# Fitting a minibinder to a Bacteroidales helix-turn-helix protein

The site on this DNA-binding helix-turn-helix protein from Bacteroidales posed a mixed chemical problem. Its helices presented hydrophobic side chains among charged ones, while an adjoining loop exposed polar backbone. A binder had to cover the greasy surface and still leave the polar groups with partners.

Target sequence: MGTEKINRLKIVLVEQGKTGKWLAGQLGKNEATISRWCSNTSQPSLEMLMKIAAILGISSKDLINNGINNETK

Starting 78-residue minibinder: SKNLTPAEREEKRRLFRQALELGREYVGEAYSGGPPTKIQLRIIEMIIRHLRELAEELDDEELKRQFREFLRFIREQQ

The predicted pose of the binder on its target:
Amino acid sequence: MGTEKINRLKIVLVEQGKTGKWLAGQLGKNEATISRWCSNTSQPSLEMLMKIAAILGISSKDLINNGINNETK
Amino acid sequence: SKNLTPAEREEKRRLFRQALELGREYVGEAYSGGPPTKIQLRIIEMIIRHLRELAEELDDEELKRQFREFLRFIREQQ
């Protein structure tokens, strides 16, 4: 089943050469939680997105799908 | 209710202001070419929910007012 792509966490981590394991360590979260965020099976809070953006040195807007160009089901 | 230290409260107020700025930008862009896509609407709902939760957690009347203004701004785009 196609999952709605609300966050871009996986894409950004790949672009920066970081792993979900690395991010889990930075946040004090287990890898399963990060994996669910990356697959868009669950969503981090907006607070958590902003924390992740700060850790990655980017704008939190970069972690959110802009909703154009690609149709998802 | 949450027992937040003064430092935690100030950080969450800062996060609220940043989230509000993000929300206004996102909503403005989402409506700029007509009605938002389904994905954009879900993201807008996510932003609304998080702003509401922060304003309620902080129990801050100024932030609650700003949240209501954000909802009004969204209605004006429709």
């Amino acid at each position: 089943m196609g999952t709605e792509k609300i966050n871009r966490l996986k894409i950004v981590l790949v672009e920066q050469g970081k792993t979900g394991k690395w991010l889990a360590g930075q946040l004090g979260k287990n890898e399963a939680t990060i994996s669910r965020w990356c697959s868009n099976t669950s969503q981090p809070s907006l607070e958590m997105l902003m924390k992740i953006a700060a850790i990655l040195g980017i704008s939190s807007k970069d972690l959110i799908n802009n909703g154009i160009n690609n149709e998802t089901k | 209710s949450k027992n937040l230290t003064p430092a935690e409260r100030e950080e969450k107020r800062r996060l609220f202001r940043q989230a509000l700025e993000l929300g206004r930008e996102y909503v403005g862009e989402a409506y700029s070419g007509g009605p938002p896509t389904k994905i954009q609407l879900r993201i807008i709902e996510m932003i609304i929910r998080h702003l509401r939760e922060l304003a309620e957690e902080l129990d801050d009347e100024e932030l609650k007012r700003q949240f209501r203004e954000f909802l009004r701004f969204i209605r004006e785009q429709q």

No experiment stands behind the structures or binding outcomes described here; all are computed predictions.

In the starting model, the binder's first helix ran past target Glu47, Met50, Lys61 and Ile64, and its second reached target Glu4, Ile6 and Leu46. Binder Tyr26, Thr37 and Gln40 hydrogen-bonded to the target's loop backbone from Asn65 to Gly67. Each variant was built on, and compared with, the best design so far, called the parent sequence.

## Around target Ile64 and the adjoining loop

The binder carrying L22M/I43L was predicted to fall far short of the parent sequence. Binder Leu22 had rested against target Lys61 and Ile64, and binder Ile43 against target Ile6, Ile64 and Asn65. The variant could not be placed reliably. Both mutations preserved hydrophobicity, suggesting a problem of shape, though neither could be blamed alone.

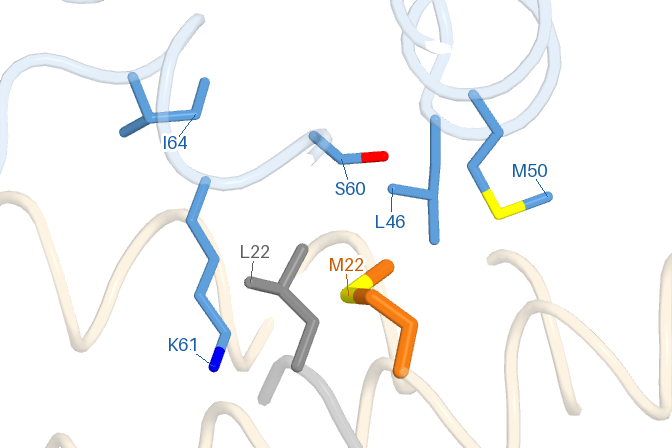
L22M near target Lys61 and Ile64, with the old side chain gray, the new one orange and target residues blue. Dashes in these pictures mark polar contacts in a single prediction; a bond that most other predictions lack is treated as absent in the text.

I39S/Q40N presumably made the binder much inferior to the parent sequence. Binder Ile39 had touched target Asn65, while binder Gln40 met target Gly67 and hydrogen-bonded to the Asn66 backbone. No dependable binding mode remained. Serine offers less packing surface and asparagine less reach, and either loss might have released the loop.

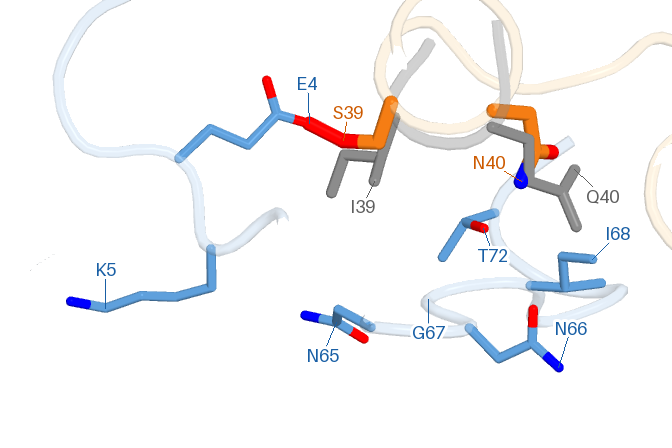
I39S/Q40N beside target Asn65, Asn66 and Gly67.

In the I39V/M46F variant, modelled binding was stronger than in the parent sequence. Binder Met46 had only grazed target Ile6 and Ile64, whereas phenylalanine settled against target Ile6, Gln43 and Leu49. Binder position 39 exchanged target Asn65 for Gly67, and binder Tyr26 picked up target Ile64. The ring plausibly filled underused space, although its contribution was not isolated. Both mutations were carried forward.

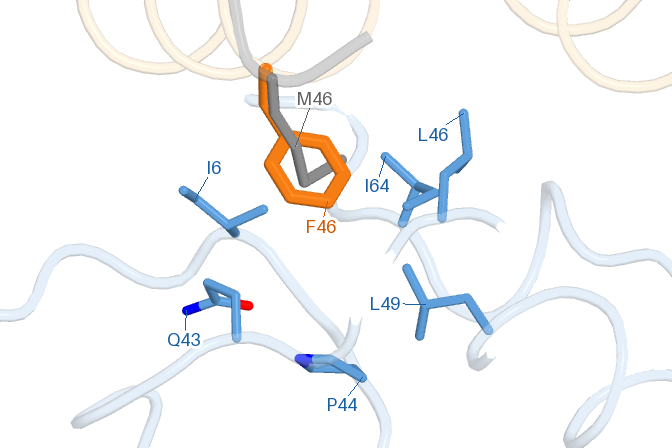
M46F among target Ile6, Gln43, Leu46 and Leu49.

The predicted effect of L22V/E25D on binding was strongly negative. Binder Val22 still touched target Lys61, and binder Asp25 kept the salt bridge to it but lost the glutamate's packing. Binder Glu29 also lost its bridge to that lysine. Shortening neighbouring side chains together may have loosened this stretch of helix.

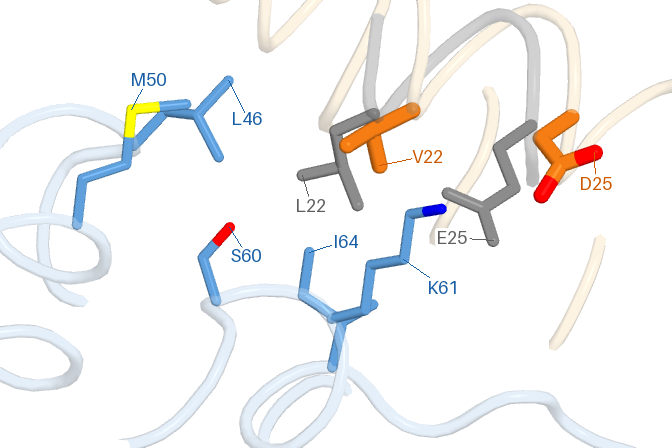
L22V/E25D opposite target Ser60, Lys61 and Ile64.

With Y26T/R42Y in place, computed binding was weaker than for the parent sequence. Binder Tyr26 had lain against target Ile64 and Asn66 and hydrogen-bonded to the loop backbone; threonine scarcely reached them. Binder Tyr42 met target Ile6 but gave up arginine's salt bridge to target Glu4. Binder Glu25 and Glu29 also lost their bridges to target Lys61. New loop packing by binder Glu29 and Val39 apparently did not repay these polar losses.

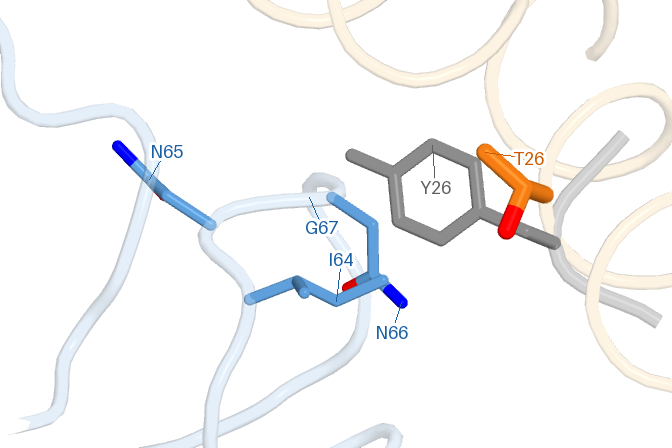
Y26T alongside target Ile64, Asn65 and Asn66.

## The surface around target Leu46 and Met50

The binder with L15F was a stronger predicted hit than the parent sequence. Leu15, on the binder's first helix, had contacted target Glu47 and Met50, while phenylalanine held steady contact only with Glu47. A broad ring can bury more surface, but the contacts themselves did not explain the gain. L15F was kept.

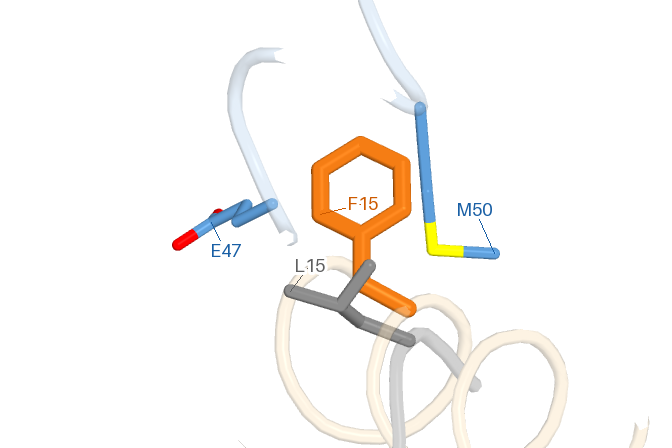
L15F next to target Glu47 and Met50.

The variant carrying L22F underperformed the parent sequence in predicted binding. Binder Phe22 met target Lys61 and Ile64 just as leucine had, but binder Tyr26, a helical turn away, lost its contact with Ile64. The larger ring may have crowded its neighbour without finding a new partner.

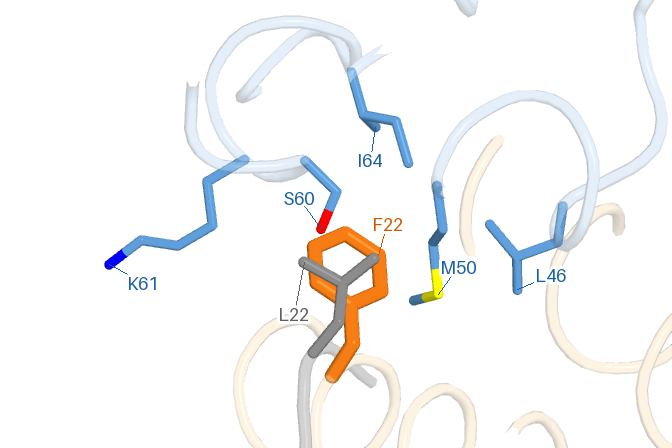
L22F facing target Lys61 and Ile64.

A19E presumably left the binder far inferior to the parent sequence. Binder Ala19 had been tucked against target Leu46 and Met50, and the variant gave no trustworthy arrangement of the complex. Glutamate probably brought too much bulk to this close, nonpolar contact, along with a charge that is costly to remove from water.

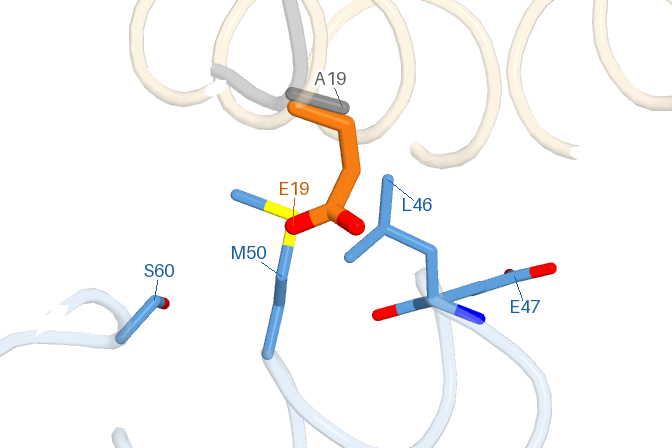
A19E overlaid on the parent's pose, near target Leu46, Glu47 and Met50.

In the F46V variant, the modelled association was much weaker than in the parent sequence. Binder Phe46 had spanned target Ile6, Gln43, Leu46 and Leu49; valine made no lasting contact, and binder His50 slipped off target Ser45. This single mutation suggested that position 46 needed reach as well as hydrophobicity.

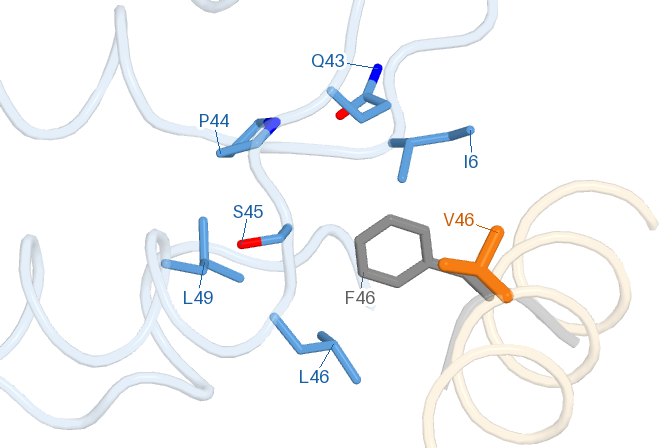
F46V with target Ile6, Gln43, Leu46 and Leu49.

The computed effect of H50Y on binding was positive. His50, on the binder's second helix, had touched target Ser45 and Leu46. Tyrosine covered target Leu46, Glu47 and Met50 and hydrogen-bonded to Glu47, seemingly suiting a border between greasy and charged surface. Binder Lys12 also gained packing against target Glu47, and binder Phe15 against target Lys51. H50Y joined the parent sequence.

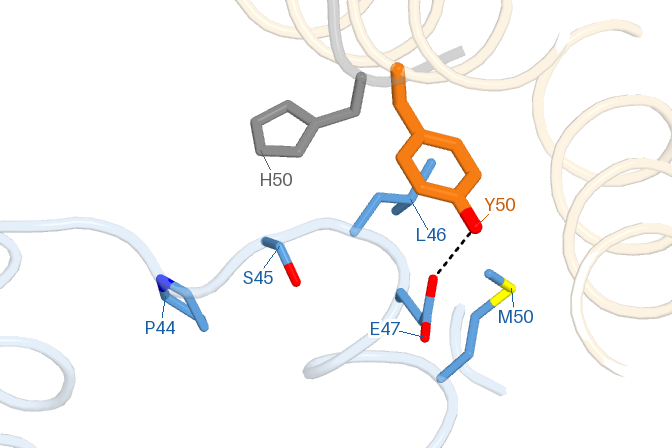
H50Y against target Leu46, Glu47 and Met50.

## Target Glu4 and the edges of the loop

With K38R/I43T in place, predicted binding was about the same as for the parent sequence. Binder Lys38 had hardly reached target Glu4, and arginine formed a salt bridge there. Binder Thr43 only brushed target Ile6, Ile64 and Asn65, where isoleucine had packed. Binder Phe46 gained target Ile6, but binder Leu22 lost target Ile64, and binder Tyr26 its hydrogen bond to target Asn66. These shifts were perhaps minor or offsetting, and neither mutation was kept.

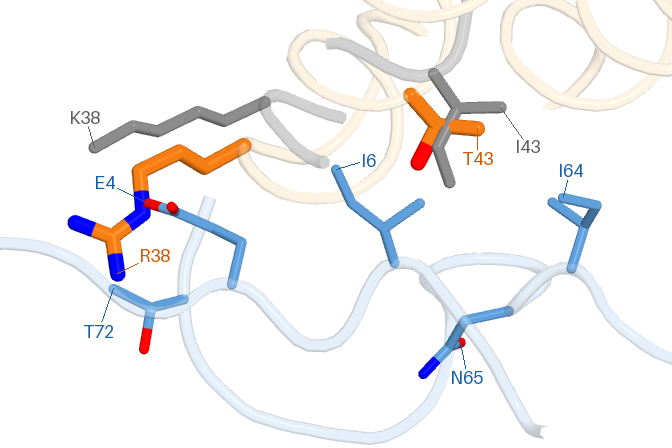
K38R/I43T near target Glu4, Ile6, Ile64 and Asn65.

The binder with K38R alone was a predicted hit comparable to the parent sequence, which stayed unchanged. Binder Arg38 again turned a glancing contact with target Glu4 into a salt bridge, perhaps too exposed to water to add much. That implied I43T had also cost little in the previous variant.

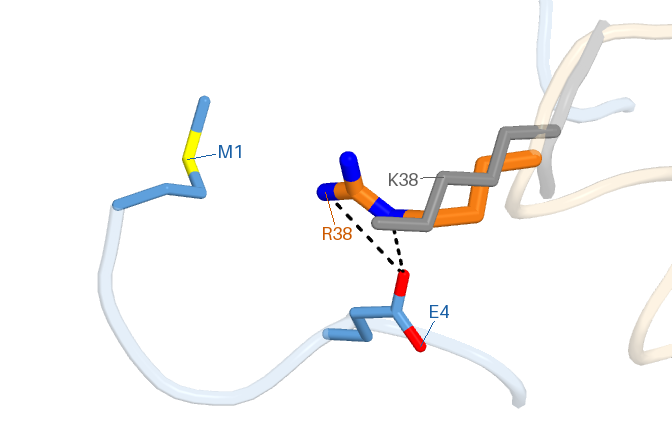
K38R beside target Met1 and Glu4.

The binder carrying E29Y was expected to bind less well than the parent sequence. Binder Glu29 had paired with target Lys61; tyrosine instead lay on target Gly67 and Ile68. Binder Tyr26 and Gln40 found new loop contacts, but binder Thr37, Val39 and Gln40 all lost their hold on target Gly67. The ring may have disturbed the loop's fit while also sacrificing a charge pair.

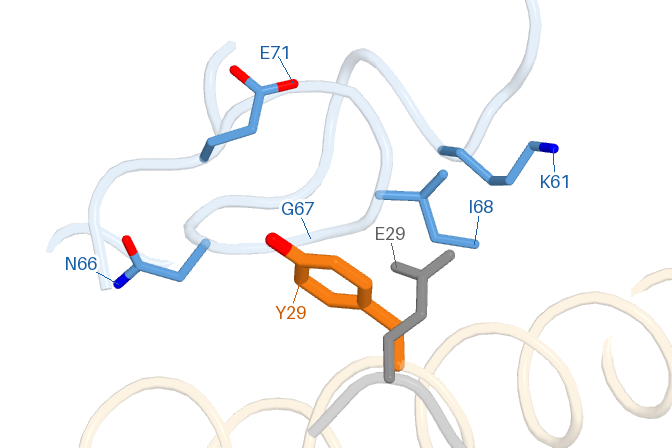
E29Y with target Lys61, Gly67 and Ile68.

## The target's helices and their flanks

In terms of binding, A30L/F46V presumably made the design inferior to the parent sequence. Binder position 30 had no stable target contact before or after, while Val46 abandoned phenylalanine's packing on target Ser45, Leu46 and Leu49. Binder Tyr26 and Thr37 also lost their hydrogen bonds to the loop backbone. Given its earlier result alone, F46V was the likelier cause.

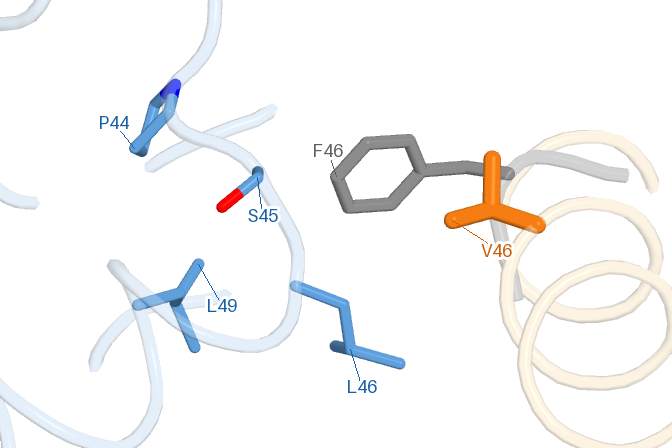
F46V opposite target Ser45, Leu46 and Leu49.

In the K12A variant, predicted binding was far weaker than in the parent sequence. Binder Lys12 had lain along target Glu47 and formed a salt bridge with it; alanine had no consistent partner. Binder Tyr50 lost its hydrogen bond to the same glutamate, and binder Tyr26 let go of target Asn66. The lysine may have positioned Glu47 and helped seat the whole helix.

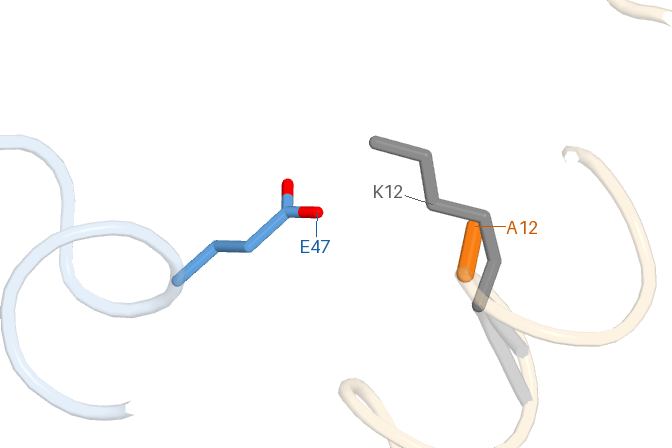
K12A across from target Glu47.

The modelled effect of E25D/S32A on binding was neutral, and the pair was not adopted. Binder Asp25 preserved both the packing and the salt bridge with target Lys61, and binder position 32 engaged the target in neither form. This cast suspicion on L22V in the earlier L22V/E25D variant, although the parent sequence had changed since then.

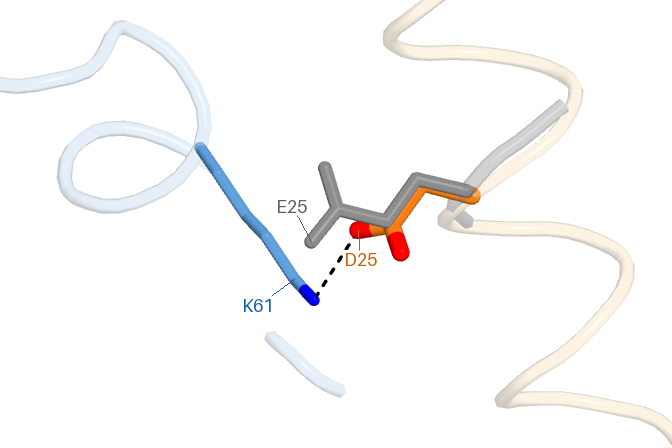
E25D beside target Lys61.

With A19E in place on the updated parent sequence, computed binding was much weaker. Binder Ala19 had sat against target Met50, and glutamate once more left the complex without a convincing geometry. The aromatic residues acquired in the meantime had apparently made this spot no more hospitable to a long, charged side chain.

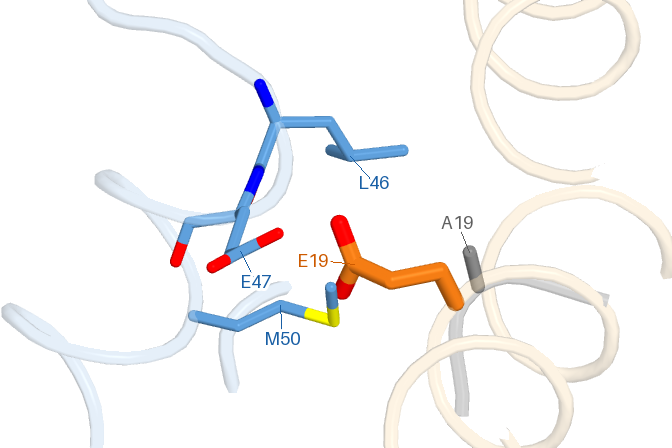
A19E superimposed on the parent's pose, with target Leu46, Glu47 and Met50.

The binder with I43V was predicted to be a hit on par with the parent sequence. Binder Val43 retained target Ile6 and Ile64 but lost Asn65, while binder Phe46 gained target Ile6. Preserving the nonpolar contacts seemed sufficient, but with no advantage the mutation was left behind.

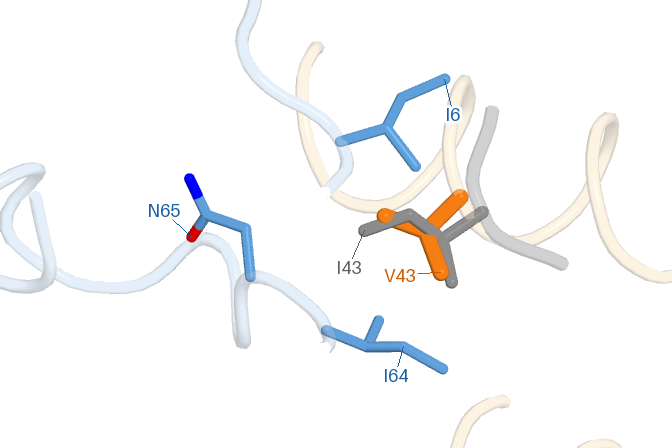
I43V among target Ile6, Ile64 and Asn65.

## The whole interface

The best design overall carried L15F/I39V/M46F/H50Y. It was predicted to bind far better than the starting design, and its interface was modelled with confidence.

Final sequence: SKNLTPAEREEKRRFFRQALELGREYVGEAYSGGPPTKVQLRIIEFIIRYLRELAEELDDEELKRQFREFLRFIREQQ

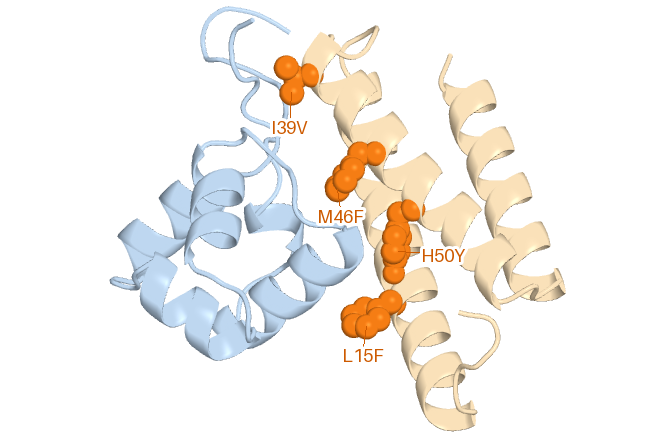
The final complex, with the target pale blue, the binder pale orange and the side chains changed by L15F/I39V/M46F/H50Y as orange spheres.

The predictions favored aromatic side chains over the target helix running from Leu46 to Lys51. Binder Phe46 reached target Leu46 and Leu49, binder Phe15 covered target Glu47, Met50 and Lys51, and binder Tyr50 combined packing with a hydrogen bond to target Glu47. Bulk was not welcome everywhere: the models preferred a small alanine to glutamate at binder position 19, and leucine to phenylalanine at 22.

Around that core, they favored a positive Lys12 on the binder opposite target Glu47, and acidic residues at binder positions 25 and 29 opposite target Lys61. Binder Tyr26, Thr37 and Gln40 held the target's loop backbone, although none was tested alone. There was more latitude at binder position 43, which tolerated valine or threonine, at 38, which took arginine, and at 25, which took aspartate.

The changes to avoid in the binder, by these predictions, were burying a charge at 19, trimming Phe46 or Lys12, enlarging Leu22, and trading Glu29's salt bridge for aromatic packing. The paired mutations also argued for caution in shortening Leu22 or the side chains that reached the target's loop backbone.